# Designing a minibinder against a hydrogenase maturation protease

A protein surface that mixes nonpolar and charged side chains poses a double problem. A binder must shield the nonpolar groups from water while leaving nearby charges either solvated or suitably paired. The site considered here, a largely helical patch on a bacterial hydrogenase maturation protease, was such a surface. No binder described below was made or assayed, and all structures and binding effects are predictions.

Target sequence: MLAHALEKPILIFGCGNILFGDDGFGPAVVQYLQEHYELPENVLAQDVGTGIREILFDLALSENKPQKLIIVDAVDFPDRSPGEVFEISVDGIPAKKTSDFSLHQFPTVNILKELQDETDIAIHIVVVQVAHLPEEVHPGLSPEVTRALPLACQRLISLLSS

Starting binder, 81 residues: SKEEEVKDYFNRYLALFIKIYFTPEMQKKVKKEISKYKFEDGGYFEKVRDILIKNSGGFKSLIEDANKMAAHFKRLLKEAQ

This is the structural model for those sequences.
Amino acid sequence: MLAHALEKPILIFGCGNILFGDDGFGPAVVQYLQEHYELPENVLAQDVGTGIREILFDLALSENKPQKLIIVDAVDFPDRSPGEVFEISVDGIPAKKTSDFSLHQFPTVNILKELQDETDIAIHIVVVQVAHLPEEVHPGLSPEVTRALPLACQRLISLLSS
Amino acid sequence: SKEEEVKDYFNRYLALFIKIYFTPEMQKKVKKEISKYKFEDGGYFEKVRDILIKNSGGFKSLIEDANKMAAHFKRLLKEAQ
């Protein structure tokens, strides 16, 4: 069942697991945004942890689709500097993902492509290049990714005004 | 009617499920297997779930979603009656 909050025209979802280093970036951005900004009433920012697939599935079936969907996640690309914040397209999501990136599982990519192809939703995927992804439970962002939080939030705010 | 609303919602859910989890070739196979049963049959949601899981190749998220689907729609249909 869809949460009442999914009916907002602009949705920001922070994805990832706070227990595994820089994979906690998405949730941390949502927390930072809520602590340091007053978001307009038409915006929902929510920490979804590792549960983005179920939310996107429900969104795809919803009668009331948002105008804009912003997904915040962490990536490990070979040619990016740790702490770098940038946007990727749905078509730019890597076919193979490290075990720590919940967004890039096969069914999640297919749901995002379905939303892109079948709706007018503007989809933005804002990511940070990780410095550290531990194999075991090690909560806490690297210094590079921590410093990226204000930059990520500034980018998110700029996306709200378009 | 409320039962027709549950049926329509289930059909939309199932179409999306099949589209996101299966290749086009497997979509045809799975749809053909499901078509052997009717919504009014006893245990319809469980029969559909079992077909999806049989064709899952052991894919954990598919199995999890199929089980949730059957339980959810069984409950919705009971509430609509």
């Amino acid at each position: 069942m869809l949460a009442h909050a999914l009916e907002k025209p602009i949705l920001i979802f922070g994805c990832g697991n706070i227990l595994f280093g820089d994979d906690g970036f998405g949730p941390a951005v949502v927390q930072y945004l809520q602590e340091h900004y007053e978001l307009p009433e038409n915006v929902l920012a929510q920490d979804v942890g590792t549960g983005i697939r179920e939310i996107l599935f429900d969104l795809a079936l919803s009668e009331n689709k948002p105008q804009k969907l912003i997904i915040v996640d962490a990536v490990d690309f070979p040619d990016r500097s740790p702490g770098e914040v940038f946007e990727i397209s749905v078509d730019g999501i890597p076919a193979k993902k490290t075990s720590d990136f919940s967004l890039h599982q096969f069914p999640t990519v297919n749901i995002l492509k379905e939303l892109q192809d079948e709706t007018d939703i503007a989809i933005h995927i804002v990511v940070v290049q990780v410095a550290h992804l531990p194999e075991e439970v090690h909560p806490g962002l690297s210094p590079e990714v921590t410093r990226a939080l204000p930059l990520a939030c500034q980018r998110l705010i700029s996306l709200l005004s378009s | 009617s409320k039962e027709e609303e549950v049926k329509d919602y289930f059909n939309r859910y199932l179409a999306l499920f099949i589209k996101i989890y299966f290749t086009p070739e497997m979509q045809k196979k799975v749809k053909k297997e499901i078509s052997k049963y009717k919504f009014e049959d006893g245990g319809y949601f469980e029969k559909v779930r079992d077909i999806l899981i049989k064709n899952s190749g052991g894919f954990k998220s598919l199995i999890e979603d199929a089980n949730k689907m059957a339980a959810h729609f069984k409950r919705l249909l009971k509430e609509a009656q």

In the starting model, binder helix 1 lay across target F57 and L61, while helix 4 faced target R53 and E54. In each round, a script made substitutions in the working design, meaning the best one so far, and the variant was compared with it.

## Round 1: K19E+I20L

K19E+I20L altered neighbors on helix 1. Binder K19 had formed salt bridges with target E114 and E118, and I20 had rested against target F57, N110 and I111, its backbone hydrogen bonded to N110. When these substitutions were made, predicted binding fell sharply.

The variant could not be placed reliably on the target. A glutamate facing target glutamates would be repelled, and leucine branches differently from isoleucine, but this round could not separate the two effects. The starting design was retained.

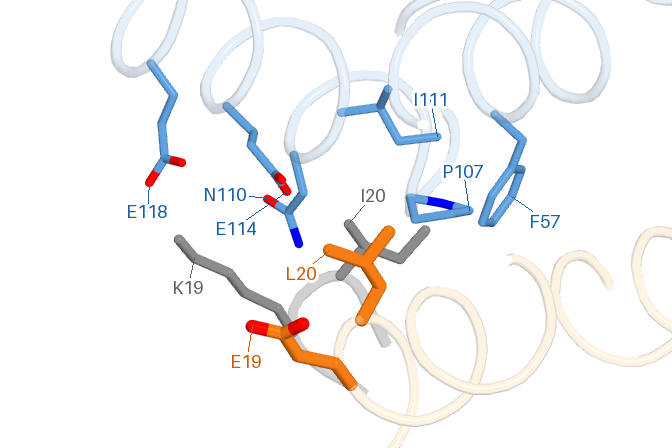
Binder substitutions K19E and I20L near target F57, N110, I111, E114 and E118, with old side chains gray, new ones orange and target residues blue. In every panel, a dashed line is a polar contact in that particular model; a bond that most other predictions lack is treated as absent in the text.

## Round 2: R12V+K19R+K68N

R12V+K19R+K68N replaced three basic residues. Binder R12 had hydrogen bonded to the backbone of target L61, K19 had paired with target E114 and E118, and K68 with target E54. The combination appeared highly detrimental to predicted binding.

No dependable binding mode emerged, and the variant was dropped. Although K19R conserved charge, valine has no side-chain hydrogen bond donor and asparagine cannot form a salt bridge, so the losses may have compounded.

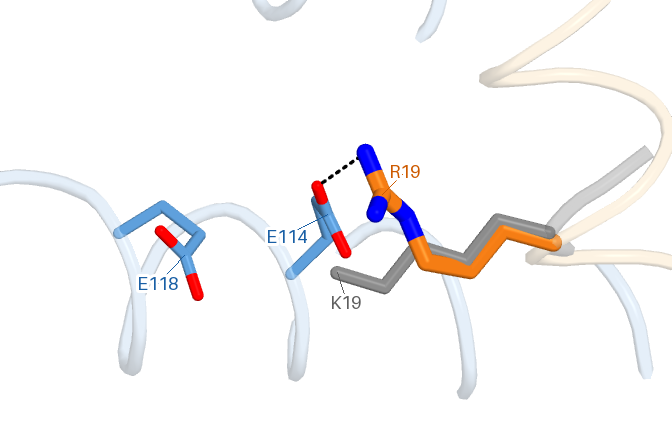
Binder substitution K19R beside target E114 and E118.

## Round 3: L16Y+Y21D

In L16Y+Y21D, the binder residues replaced were a leucine that had nestled among target F57, L61 and E114 and a tyrosine that had touched target P107. The binder bearing them was predicted to underperform the working design by a wide margin.

Its position on the target was uncertain. Tyrosine may have been too bulky for the leucine's space, or aspartate a poor replacement for a ring against proline. Neither was kept.

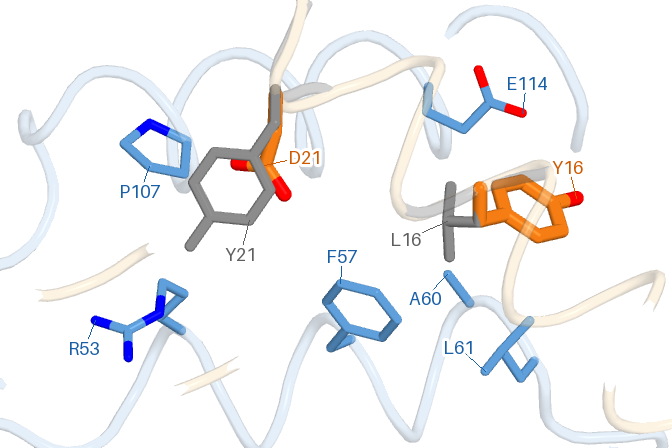
L16Y and Y21D, with the variant superimposed on the earlier design's pose, near target R53, F57, A60, L61, P107 and E114.

## Round 4: S61Y

S61Y enlarged a helix 4 serine that had only grazed target R53 and P107. With this substitution, the binder was expected to bind about as tightly as before.

The tyrosine lay against target R53 and Q105 and hydrogen bonded to Q105 and the backbone of D100. Meanwhile, binder K68 came close to the like charge of R53, possibly offsetting those gains. Added contacts did not guarantee a better design, and serine stayed.

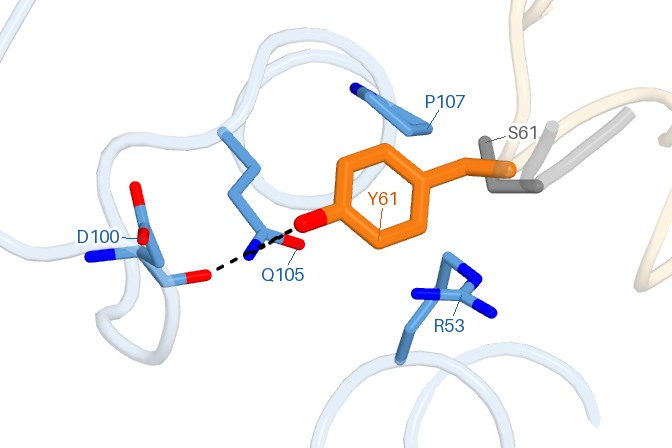
S61Y among target R53, D100, Q105 and P107.

## Round 5: Y13L+F17S+Y21E

Y13L+F17S+Y21E removed three aromatic rings from helix 1. Binder Y13 had covered target F57 and L61, F17 had met F57, and Y21 had met P107. Grafting the set onto the working design greatly loosened its modelled grip.

The model no longer settled on a convincing complex. Stripping the cover from target F57 was a plausible cause, although no single substitution could be blamed. The set was discarded.

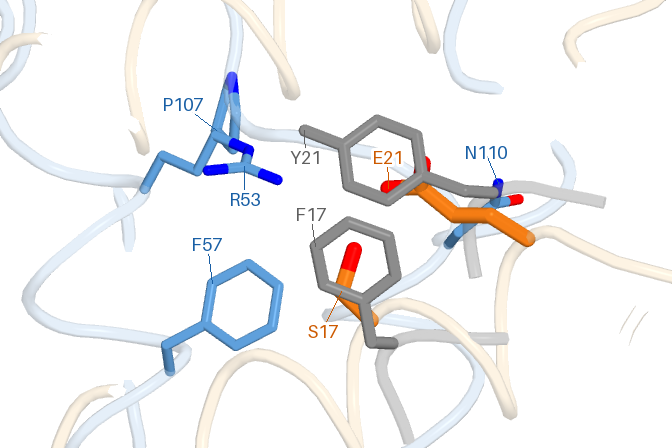
F17S and Y21E near target R53, F57, P107 and N110.

## Round 6: F17Y

F17Y added a hydroxyl to the binder ring that had leaned on target F57. Swapping it in left predicted binding much like that of the working design.

Tyrosine maintained the contact with F57, suggesting that the ring did the work and the hydroxyl was merely tolerated. Phenylalanine was retained.

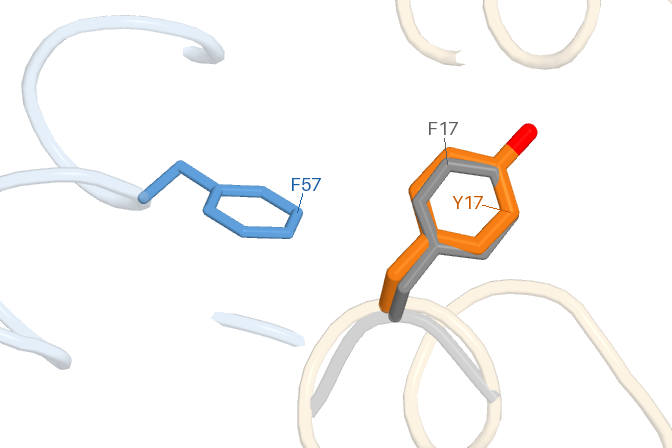
F17Y next to target F57.

## Round 7: I20L

I20L, now alone, replaced the binder isoleucine that had fitted against target F57, N110 and I111. When it was made, predicted binding went down.

Again the binder lacked a trustworthy placement, and the substitution was rejected. Because the two residues are isomers, shape was the likely issue. The decline was smaller than in round 1, suggesting that K19E had done additional harm there.

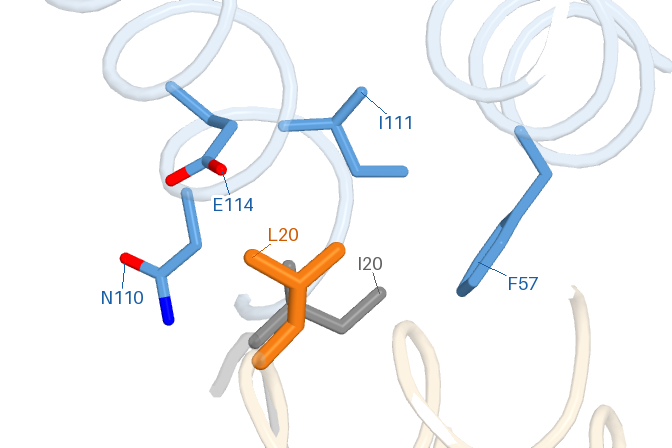
I20L among target F57, N110, I111 and E114.

## Round 8: F59V

F59V shrank a binder loop residue that had contacted target P107. It appeared highly beneficial to predicted binding.

The valine touched target F106 instead. A smaller side chain may have let the binder seat more comfortably against this target loop, though the exchange of contacts hardly explained so large a gain. This variant became the working design.

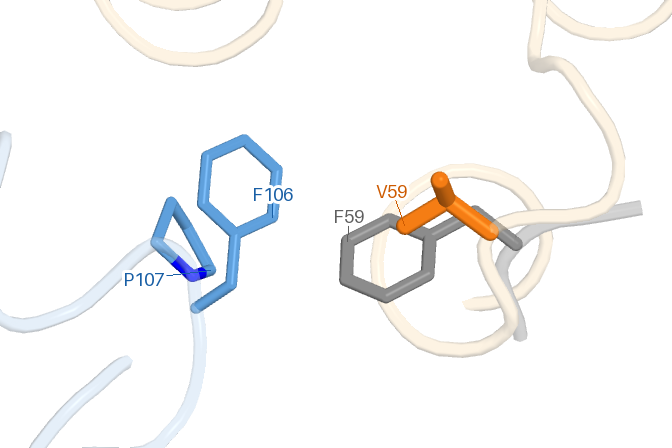
F59V beside target F106 and P107.

## Round 9: E3K+S61N+H72R

E3K+S61N+H72R spanned both ends of the binder. In the working design, its E3 and H72 had made no persistent target contact, while S61 had touched target R53 and hydrogen bonded to the backbone of F106. The binder bearing all three was predicted to outperform the working design.

Binder R72 formed salt bridges with target E54 and D58, N61 met R53 and P107 and hydrogen bonded to Q105, and K3 remained unengaged. As the pose shifted, binder Y9 gained a hydrogen bond to target D58 and D65 settled against R53, while V59 left F106 and K19 lost its packing against E114. Arginine's reach toward the acidic residues offered an attractive explanation, but it was not isolated. All three were carried forward.

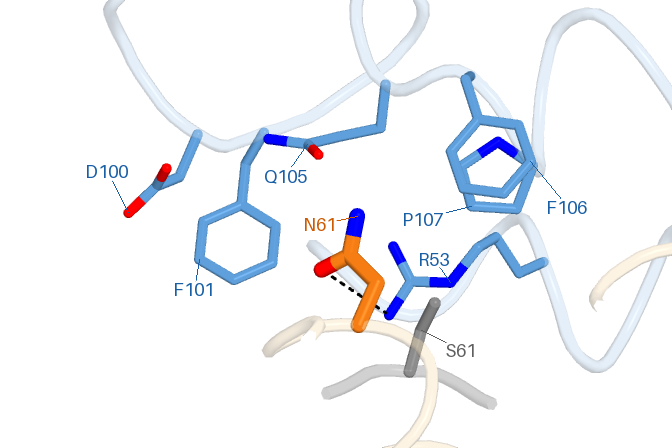
S61N near target R53, D100, F101, Q105, F106 and P107.

## Round 10: D65E

D65E lengthened the binder aspartate that had both lain against target R53 and formed a salt bridge with it. With this substitution, the binder was expected to bind far less tightly.

Glutamate kept the salt bridge but not the close packing, and binder N61 and E64 lost their own interactions with R53. One extra methylene apparently disturbed the arrangement around the arginine. Aspartate stayed.

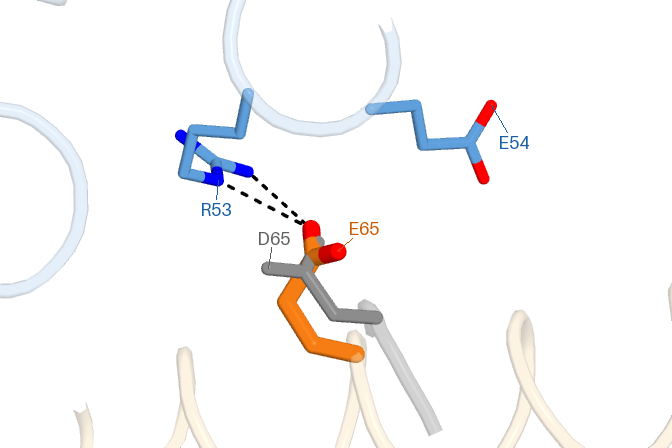
D65E beside target R53 and E54.

## Round 11: K60H+E64R

K60H+E64R altered binder K60, which had no lasting target contact, and E64, which had formed a salt bridge with target R53. Grafting the pair onto the working design left its modelled grip essentially unchanged.

H60 stayed uninvolved, and R64 put a positive charge near R53. Binder D65 lost its packing against R53, while K19 regained its own against target E114. Tolerance of the charge reversal suggested that the E64 salt bridge contributed little. The pair was not adopted.

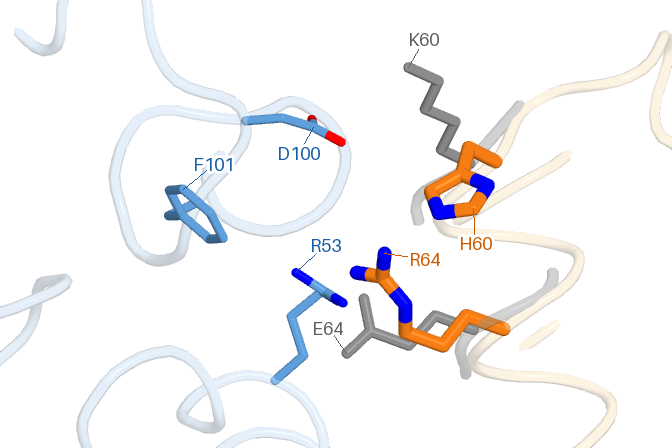
K60H and E64R near target R53, D100 and F101.

## Round 12: R12E+F17A+K19L

R12E+F17A+K19L returned to helix 1, where binder R12 had touched target L61 and bonded to its backbone, F17 had met F57, and K19 had paired with E114. Swapping these in gave a much weaker predicted binder.

No credible complex was obtained. A hydrogen bond donor, an aromatic contact and a salt bridge had disappeared together, and any of these losses might have mattered. The working design stood.

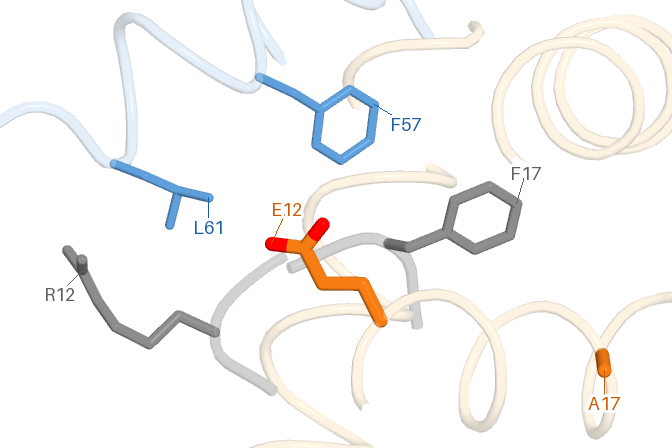
R12E and F17A near target F57 and L61, with the variant overlaid on the earlier design's pose.

## Round 13: D65Q

D65Q put a neutral amide in place of the binder aspartate paired with target R53. When it was made, predicted binding dropped steeply.

Glutamine only brushed target R53 and E54. Binder N61 and E64 lost their interactions with R53, and R72 lost its salt bridge to E54. Taken with D65E, this suggested that the position needed a short side chain, probably with a negative charge as well. Aspartate again remained.

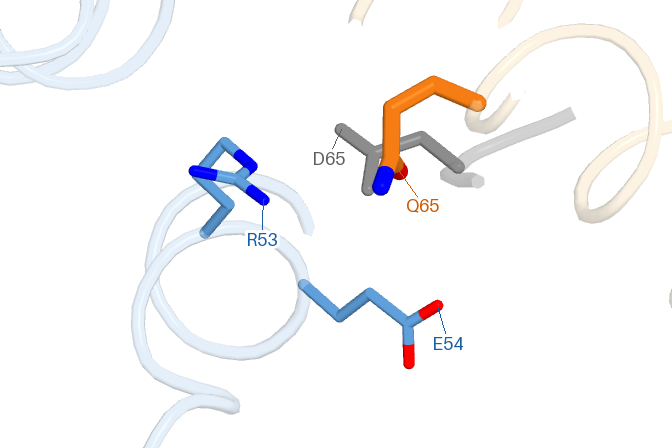
D65Q beside target R53 and E54.

## Round 14: K3E+Y21E

K3E+Y21E restored the original residue at binder position 3, which had no stable target contact, and replaced the tyrosine resting on target F106 and P107. The pair appeared beneficial to predicted binding.

Binder E21 formed a salt bridge with target R53 and a hydrogen bond with N110. The pose shifted, bringing binder I20 and K19 against target E114, while N61 and E64 released R53. Since E3 stayed unengaged, Y21E was the likelier contributor, though it was never tried alone. Its presence in the round 5 variant showed that a poor combination need not condemn every member. Both substitutions were kept.

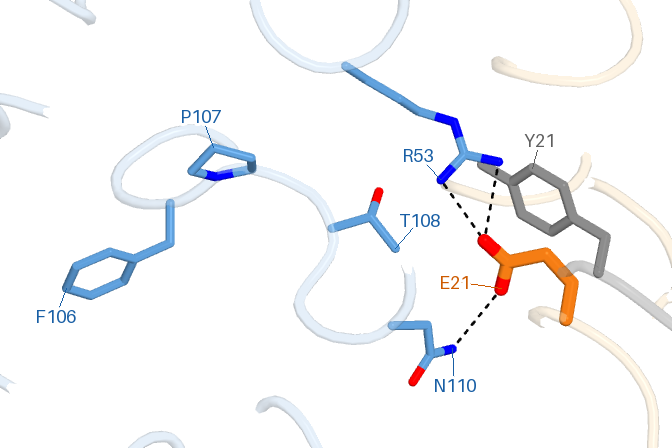
Y21E near target R53, F106, P107, T108 and N110.

## Round 15: I20V+R72H

I20V+R72H shortened two binder side chains. I20 had touched target F57, N110, I111 and E114, and R72 had formed a salt bridge with target D58. The binder bearing the pair was predicted to fall far short of the working design.

Valine kept the other contacts but no longer reached E114, and histidine made no steady contact. In the shifted pose, binder Y9 left target M1 and E21 lost its hydrogen bond to N110. Either shortening could have been responsible, and neither was kept.

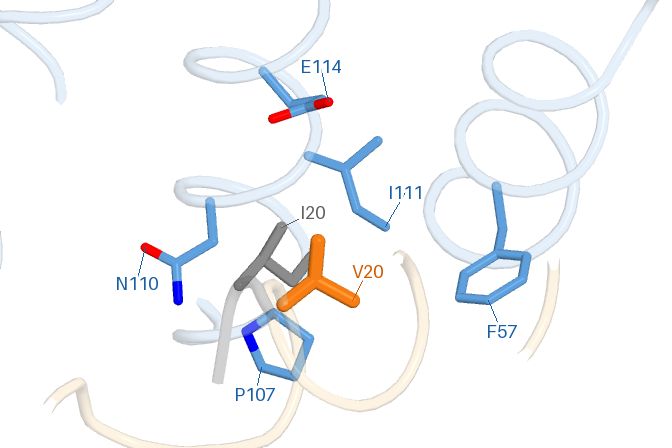
I20V among target F57, P107, N110, I111 and E114.

## The final design

The best design came from round 14 and differed from the start by Y21E+F59V+S61N+H72R. Its interface was modelled with confidence, and it was predicted to bind far better than the starting binder.

Final sequence: SKEEEVKDYFNRYLALFIKIEFTPEMQKKVKKEISKYKFEDGGYFEKVRDILIKNSGGVKNLIEDANKMAARFKRLLKEAQ

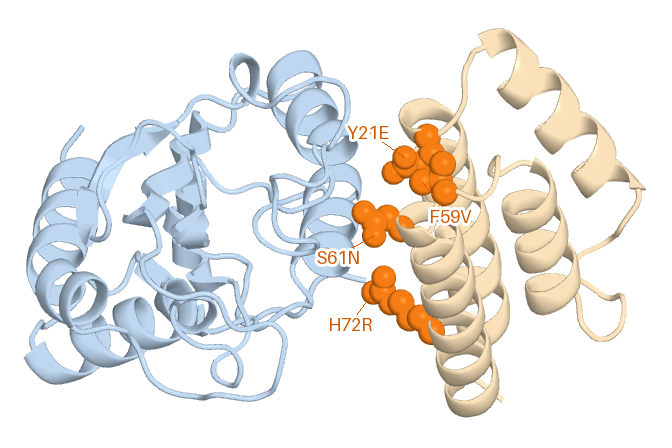
The final complex, with the target pale blue, the binder pale orange and side chains that differ from the start shown as orange spheres.

## What the predictions favored

The predictions favored a nonpolar helix face over target F57 and L61, supplied by binder Y9, Y13, L16, F17 and I20. Position 17 accepted either phenylalanine or tyrosine, whereas position 20 preferred isoleucine to leucine. In the loop, valine at position 59 did much better than phenylalanine, although it held no steady contact in the final model.

Around this core, the favored design met target R53 with a short aspartate at binder position 65 and a glutamate at 21. Binder K19 paired with target E114, R72 paired with D58, and R12 bonded to the backbone of L61, though these basic residues were only ever varied in combinations. Binder positions 61 and 64 were more forgiving.

The changes to avoid were lengthening position 65, with or without its charge, and replacing I20 with leucine. On the less direct evidence of combined substitutions, the predictions also disfavored shrinking the rings over target F57, enlarging binder L16, and placing an acid opposite target E114 and E118.